Side-chain swaps in a nanobody directed at ribosome-binding factor A

A helical glutamate, with a phenylalanine immediately after it, stands at the centre of the site considered here on ribosome-binding factor A from a Candidatus Acetothermia bacterium. The binder is a nanobody, and residues are numbered sequentially along each chain, without an antibody numbering scheme. All structures and outcomes are computed, and none has been checked by experiment.

Target sequence, possibly a single domain of the protein: MNPRVKARIEAEIQRELSDIIATELRDPVLKEFLPDIVGVELSANGQRATVYVFAGDEALREAVLSALARDAGFLRTELAHRMDLRRVPTLRFAWEDPLKRWPL

Starting nanobody sequence: QVQLVESGGGLVQAGGTLKLSCAASGSTSGISSMAWYRQAPGKQRELVASIFDDGSIVYADSVKGRFTISKDNAENTLYLRMNSLKPEDTAVYYCKALVDRRGGYYNYWGQGTQVTVSS

The two are predicted to dock like this:
């Protein structure tokens, strides 16, 4: 995949999923502990997307990731409705504290 | 409309125990979670513990192992049992309810109860 096209798709996924989670998803855990999407990594063939999230507190990791995992199908469906992609990637969620990653 | 009234705050020595209560009244159908938050002077309000309608519970790291959240559904009352209290736990403690309504989720807050832990 062209690196510029890949980066554009990643940015669009990040924008659309953030809005879907904030406005369309009815999950009380994610409403209580709304995560930020801090990055998206699309696989080379475009079939998988790793969505990096953080909710401000390590204590929230398990609850937030579990909620995103159970809602992944709904999120992919809503993403498909919003994006004109030939193939909508499957979604995988991972936790990333942007501040802790930096000071390795 | 949901009204939340906290009680059980007070002054306690370090190492002590308190039990906070939060009575919910009014249109209490649709409560999806109830939680305790706290705010110390000069700090932002922070989560202490949350309990969801499916029974799942989340604690802030600073209180894990010391505090226990529970809810009496028959009485619509939320509790926080606070053991091994530290001066750092000094704050106003707020009860919060997240309610699923037509048009989205709504937050309702209590007026708060003061907890002071002396060294």

In the starting model, that glutamate, the target's Glu32, forms hydrogen bonds with the binder's Ser33 and Tyr37 and a salt bridge with its Lys96. The binder's Phe52, in CDR2, lies across the target's Pro28, Val29, Glu32 and Phe33, while its Leu47 and Val58 also rest against Phe33. CDR3 covers the target's Arg26, Pro28 and Lys31.

The first mutant has asparagine in place of Ala35 in CDR1 and arginine in place of Gly104 in CDR3, and the pair is predicted to strengthen binding. Like the residues they replace, Asn35 only grazes the target's Glu32 and Arg104 only grazes its Arg26. The binder's Gly103, however, gains a backbone hydrogen bond to Arg26. An amide is a plausible neighbor for a carboxylate, and replacing a glycine may steady the loop, but neither swap can be credited alone. Both are carried forward.

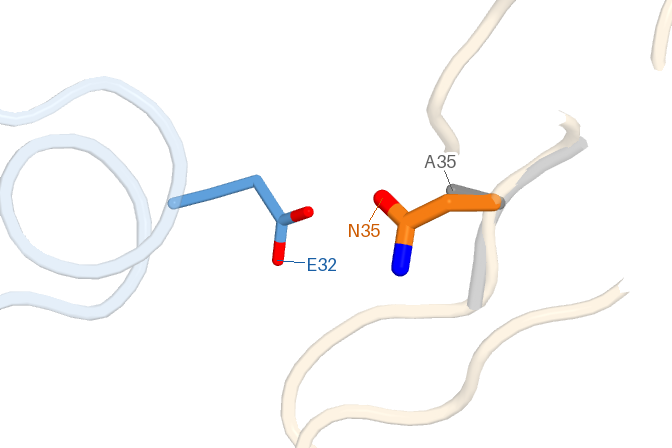
Asparagine in place of the binder's Ala35 beside the target's Glu32, with the old side chain gray, the new one orange and target residues blue. Here and below, any dashes link polar atoms that lie close in one sampled model; the description keeps to bonds found in a majority of the models.

With arginine in place of Gly103 in CDR3, the binder keeps about the same predicted affinity as the best design so far. Both residues form a hydrogen bond to the target's Arg26 through the backbone. That bond needs no particular side chain, which probably explains why such a large addition matters so little. Gly103 stays.

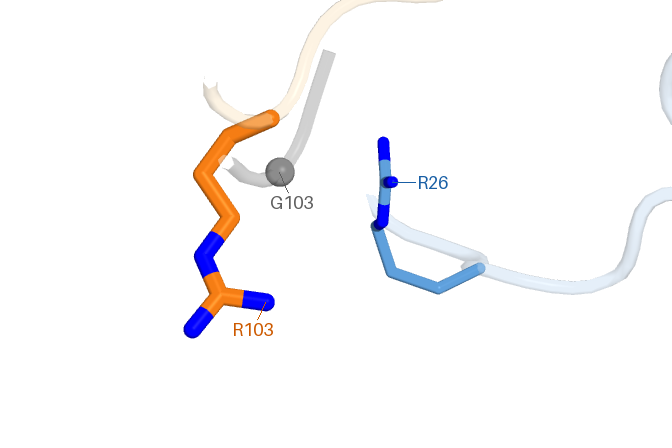
Arginine in place of the binder's Gly103, shown with the target's Arg26.

Tyrosine in place of Val58 in CDR2 probably leaves the binder holding the target far less tightly. Valine sits against the target's Phe33, whereas the mutant cannot be placed on the target with confidence. Although two aromatic rings can pair well, the likely difficulty is that this spot has too little room for tyrosine. The swap is dropped.

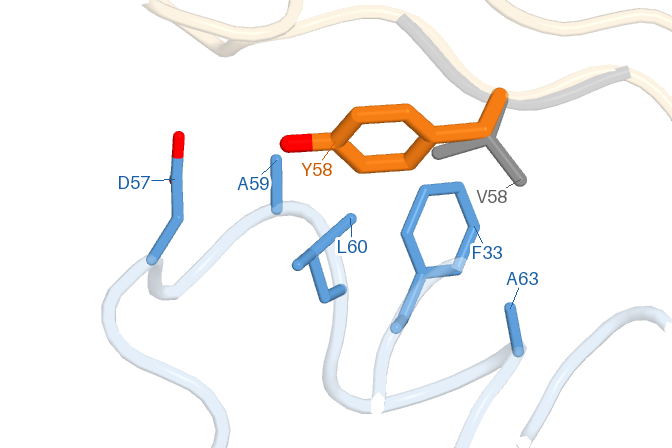
Tyrosine in place of the binder's Val58, overlaid on the earlier design's pose, with the target's Phe33, Asp57, Ala59, Leu60 and Ala63.

Leucine in place of Phe52 in CDR2 greatly weakens predicted binding. The phenylalanine ring spans the target's Pro28, Val29, Glu32 and Phe33, and with leucine no reliable arrangement of the complex emerges. Leucine is also hydrophobic, but it is smaller and branched, so the patch seems to need a broad, flat surface. Phe52 is retained.

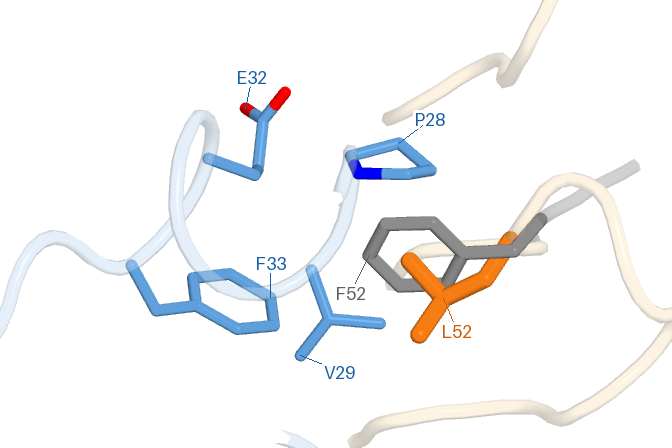
Leucine in place of the binder's Phe52, overlaid on the earlier design's pose, with the target's Pro28, Val29, Glu32 and Phe33.

The mutant with leucine in place of Ser56 in CDR2 gains predicted affinity. Serine makes no lasting contact with the target, while leucine just reaches its Val29 and Ala63. Both are nonpolar helical residues, so the longer side chain plausibly extends the hydrophobic contact at its edge, even though the touch is light. Leu56 joins Asn35 and Arg104 in the best design so far.

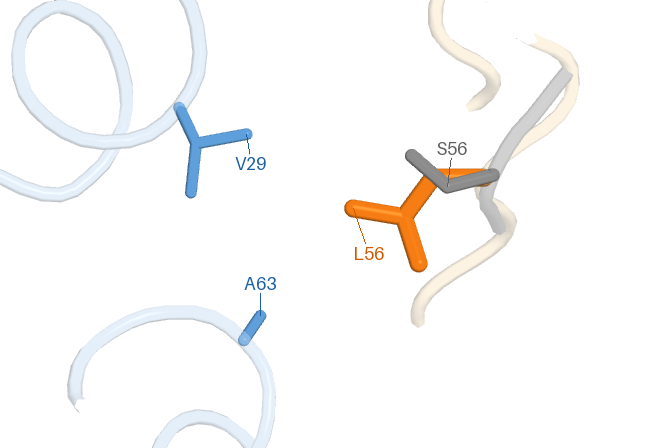
Leucine in place of the binder's Ser56, shown with the target's Val29 and Ala63.

Isoleucine in place of Val58 is expected to leave the binder holding the target about as tightly. It preserves the contact with the target's Phe33 and adds Leu60 and Ala63, but the binder's framework Asp61 loses its contact with the target's Ala59. The gain and the loss may offset each other. Position 58 thus appears to accept a small extension of its branched side chain, though not the tyrosine ring. Val58 stays.

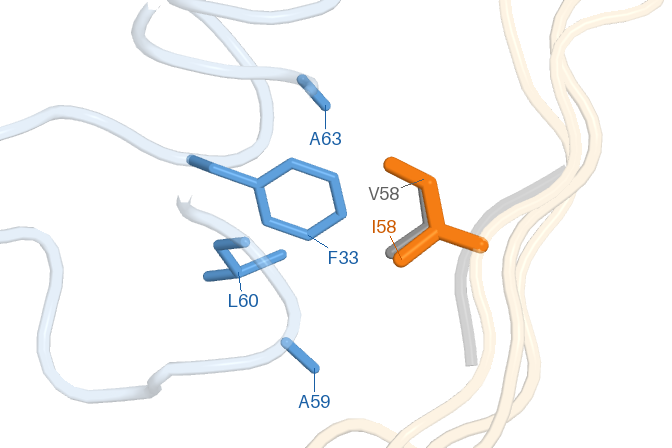
Isoleucine in place of the binder's Val58, shown with the target's Phe33, Ala59, Leu60 and Ala63.

Leucine in place of Phe52, together with serine in place of Tyr105 in CDR3, sharply weakens computed binding. Tyr105 ordinarily lies against the target's Arg26, Pro28 and Lys31, where a ring can cover proline and the hydrocarbon stems of the basic side chains. With both aromatic residues gone, the model finds no trustworthy placement. Leucine at 52 already has this effect without the serine, so the cost of losing Tyr105 cannot be separated out. Neither swap is kept.

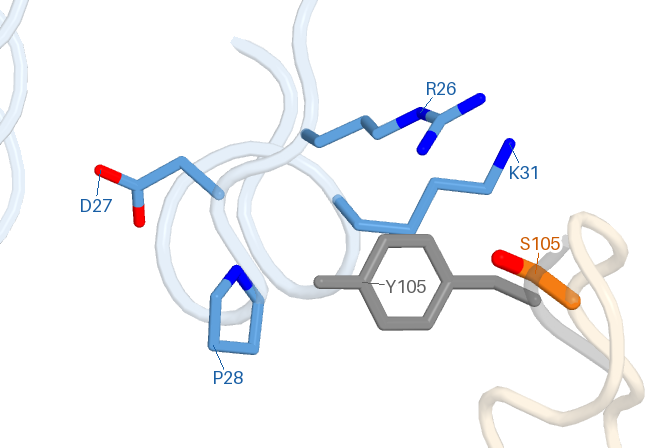
Serine in place of the binder's Tyr105, overlaid on the earlier design's pose, with the target's Arg26, Asp27, Pro28 and Lys31.

The mutant with histidine in place of Phe52 loses much of its predicted affinity. No dependable model of the complex remains in which to trace the former contacts with the target's Pro28, Val29, Glu32 and Phe33. Histidine offers a flat ring, but a smaller and more polar one, which suggests that flatness is not enough on this largely nonpolar patch. The swap is discarded.

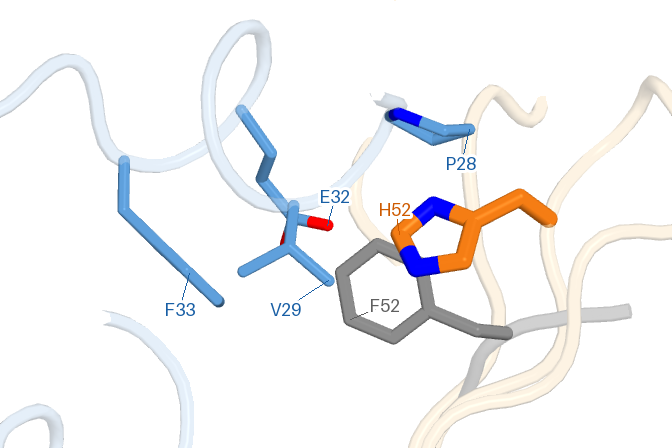
Histidine in place of the binder's Phe52, shown with the target's Pro28, Val29, Glu32 and Phe33.

Methionine in place of Phe52 probably leaves the binder holding the target much less tightly. Here the complex can still be modelled, and methionine touches the same target residues, Pro28, Val29, Glu32 and Phe33. The list of partners therefore does not explain the loss. One reading, consistent with leucine and histidine, is that the patch needs size, rigidity and hydrophobicity together, and a flexible chain cannot match the ring. Phe52 remains.

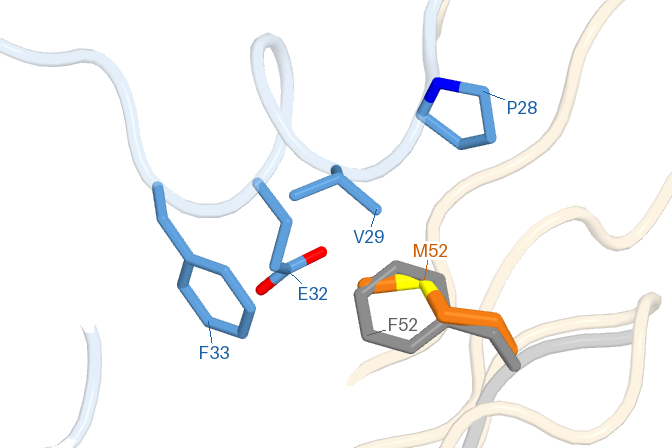
Methionine in place of the binder's Phe52, shown with the target's Pro28, Val29, Glu32 and Phe33.

Leucine in place of Phe52, now as a single swap in the design carrying Leu56, again greatly weakens predicted binding. The packing across the target's Pro28, Val29, Glu32 and Phe33 gives way to an uncertain placement of the whole binder. The added contact at the edge apparently cannot make up for the ring at the centre, and the swap is not adopted.

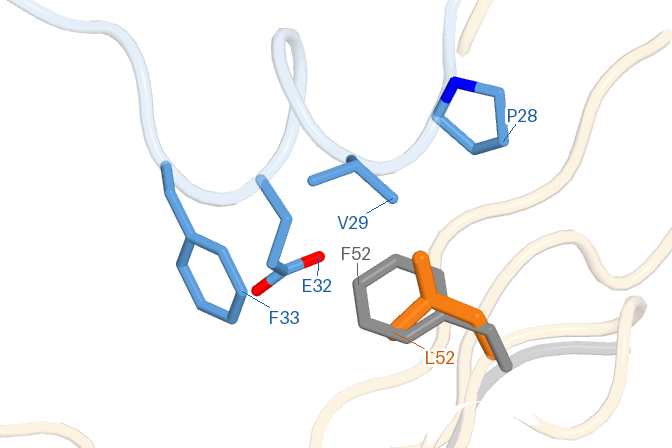
Leucine in place of Phe52 in the Leu56 binder, overlaid on the earlier design's pose, with the target's Pro28, Val29, Glu32 and Phe33.

The mutant with phenylalanine in place of Ser32 in CDR1 and tryptophan in place of Val58 suffers a large loss of computed affinity. Ser32 normally rests on the target's Pro28 and Val58 on its Phe33, but the mutant has no convincing bound position. Crowding is a reasonable inference, since both side chains grow considerably. The tyrosine result casts suspicion on Trp58, although the two swaps are not tested apart. Both are dropped.

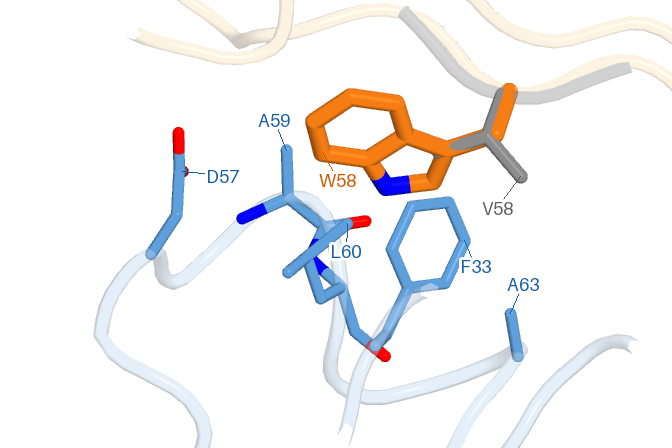
Tryptophan in place of the binder's Val58, overlaid on the earlier design's pose, with the target's Phe33, Asp57, Ala59, Leu60 and Ala63.

Aspartate in place of Asn35 is predicted to weaken binding severely. In the best design so far, Asn35 has come to lie against the target's Glu32, whereas the aspartate mutant yields no reliable complex. The two side chains are nearly the same shape, so charge is the likely cause. Aspartate would set one carboxylate beside another and remove an amide able to donate a hydrogen bond. Asn35 is retained.

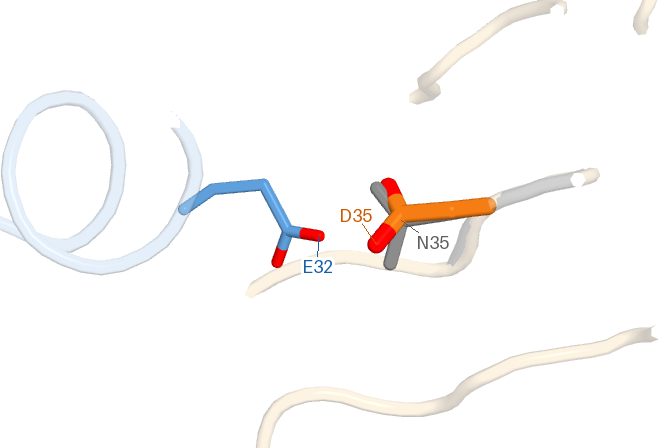
Aspartate in place of the binder's Asn35, overlaid on the earlier design's pose, with the target's Glu32.

With valine in place of Tyr59 in CDR2, the binder essentially keeps its modelled affinity. Either residue only brushes the target's Ala59. Unlike the ring at position 52, this one appears to contribute little to the interface. Tyr59 stays.

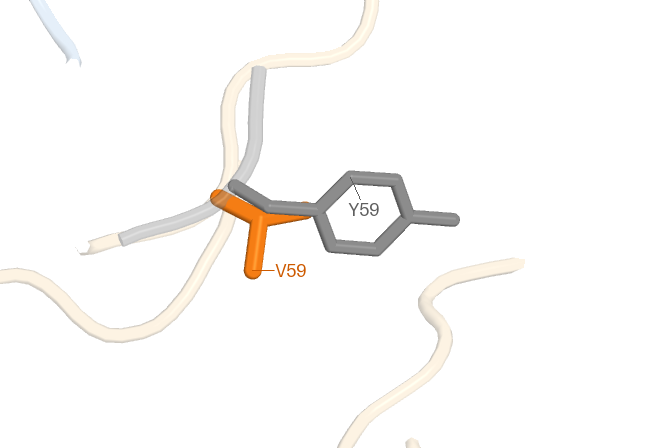
Valine in place of the binder's Tyr59, with no target residue close enough to be drawn.

Alanine in place of Leu56 probably leaves the binder holding the target less tightly. The light contacts with the target's Val29 and Ala63 disappear, leaving no steady contact, just as with the original serine. Since alanine is nonpolar too, the benefit of leucine seems to depend on its reach. Leu56 is kept.

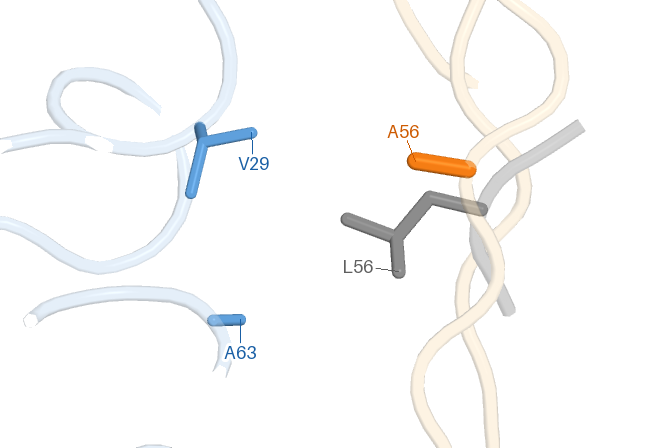
Alanine in place of the binder's Leu56, shown with the target's Val29 and Ala63.

Serine in place of Asp54 in CDR2 strengthens predicted binding. Neither residue makes a persistent contact with the target, so direct contacts do not account for the gain. Removing a negative charge may ease the approach to a site with several acidic residues, or it may alter the loop that carries Phe52 and Leu56, but both ideas are conjecture. Ser54 is carried forward.

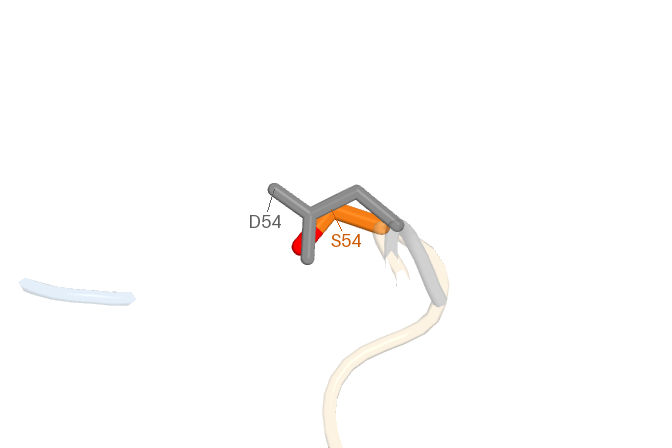
Serine in place of the binder's Asp54, with no target residue close enough to be drawn.

The mutant with threonine in place of Ser50 in CDR2 loses predicted affinity. Serine only skims the target's Glu32 and Phe33, while threonine presses on Phe33, and the binder's Ser33 and Leu98 now pack against Glu32. In exchange, the binder's Tyr37 loses its hydrogen bond to Glu32, its Asn35 no longer packs there, and its Asp61 leaves the target's Ala59. The extra methyl group seems to disturb the polar arrangement around the glutamate by more than the new packing repays. Ser50 stays.

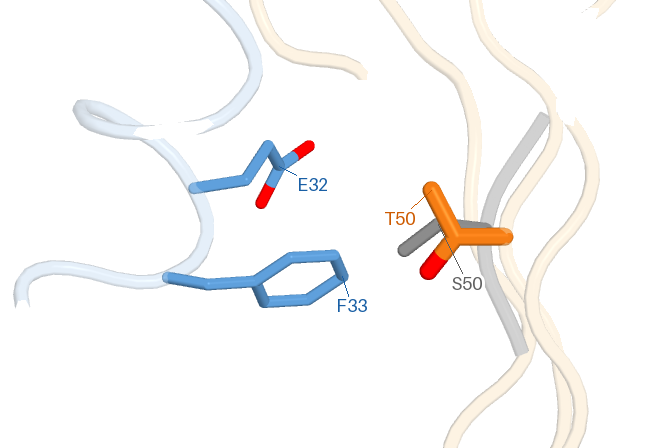
Threonine in place of the binder's Ser50, shown with the target's Glu32 and Phe33.

The best design overall carries Asn35, Ser54, Leu56 and Arg104. Its predicted binding is far better than that of the starting nanobody, although the modelled interface is only moderately confident. In this model, Asn35 both packs against the target's Glu32 and forms a hydrogen bond with it.

Final nanobody sequence: QVQLVESGGGLVQAGGTLKLSCAASGSTSGISSMNWYRQAPGKQRELVASIFDSGLIVYADSVKGRFTISKDNAENTLYLRMNSLKPEDTAVYYCKALVDRRGRYYNYWGQGTQVTVSS

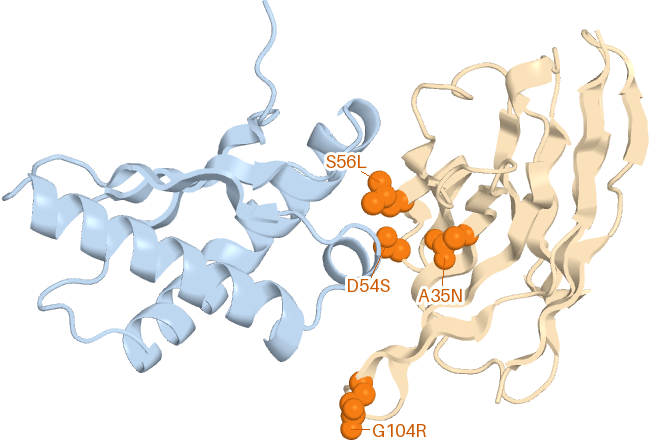
The whole final complex, with the target pale blue, the binder pale orange and the side chains that differ from the start as orange spheres.

For this target, the predictions favor a large, rigid, nonpolar ring at binder position 52, where leucine, histidine and methionine all fall far short of phenylalanine. Around the target's Glu32, they favor hydrogen-bond donors and a positive charge, supplied by the binder's Ser33, Asn35, Tyr37 and Lys96, with a small serine at 50. Near the target's Phe33 they favor valine or isoleucine at 58, and at 56 a nonpolar side chain long enough to reach its Val29 and Ala63. Serine is preferred to aspartate at 54, for uncertain reasons. The final model also has the binder's Leu47 against Phe33, its Asp100 in a salt bridge with Arg26, and its Tyr105 over Arg26, Pro28 and Lys31, though none is tested alone. Positions 59 and 103 tolerate the swaps tried. The changes to avoid are loss of the Phe52 ring, a negative charge at 35, a bulky aromatic at 58, added bulk at 50 and a short side chain at 56.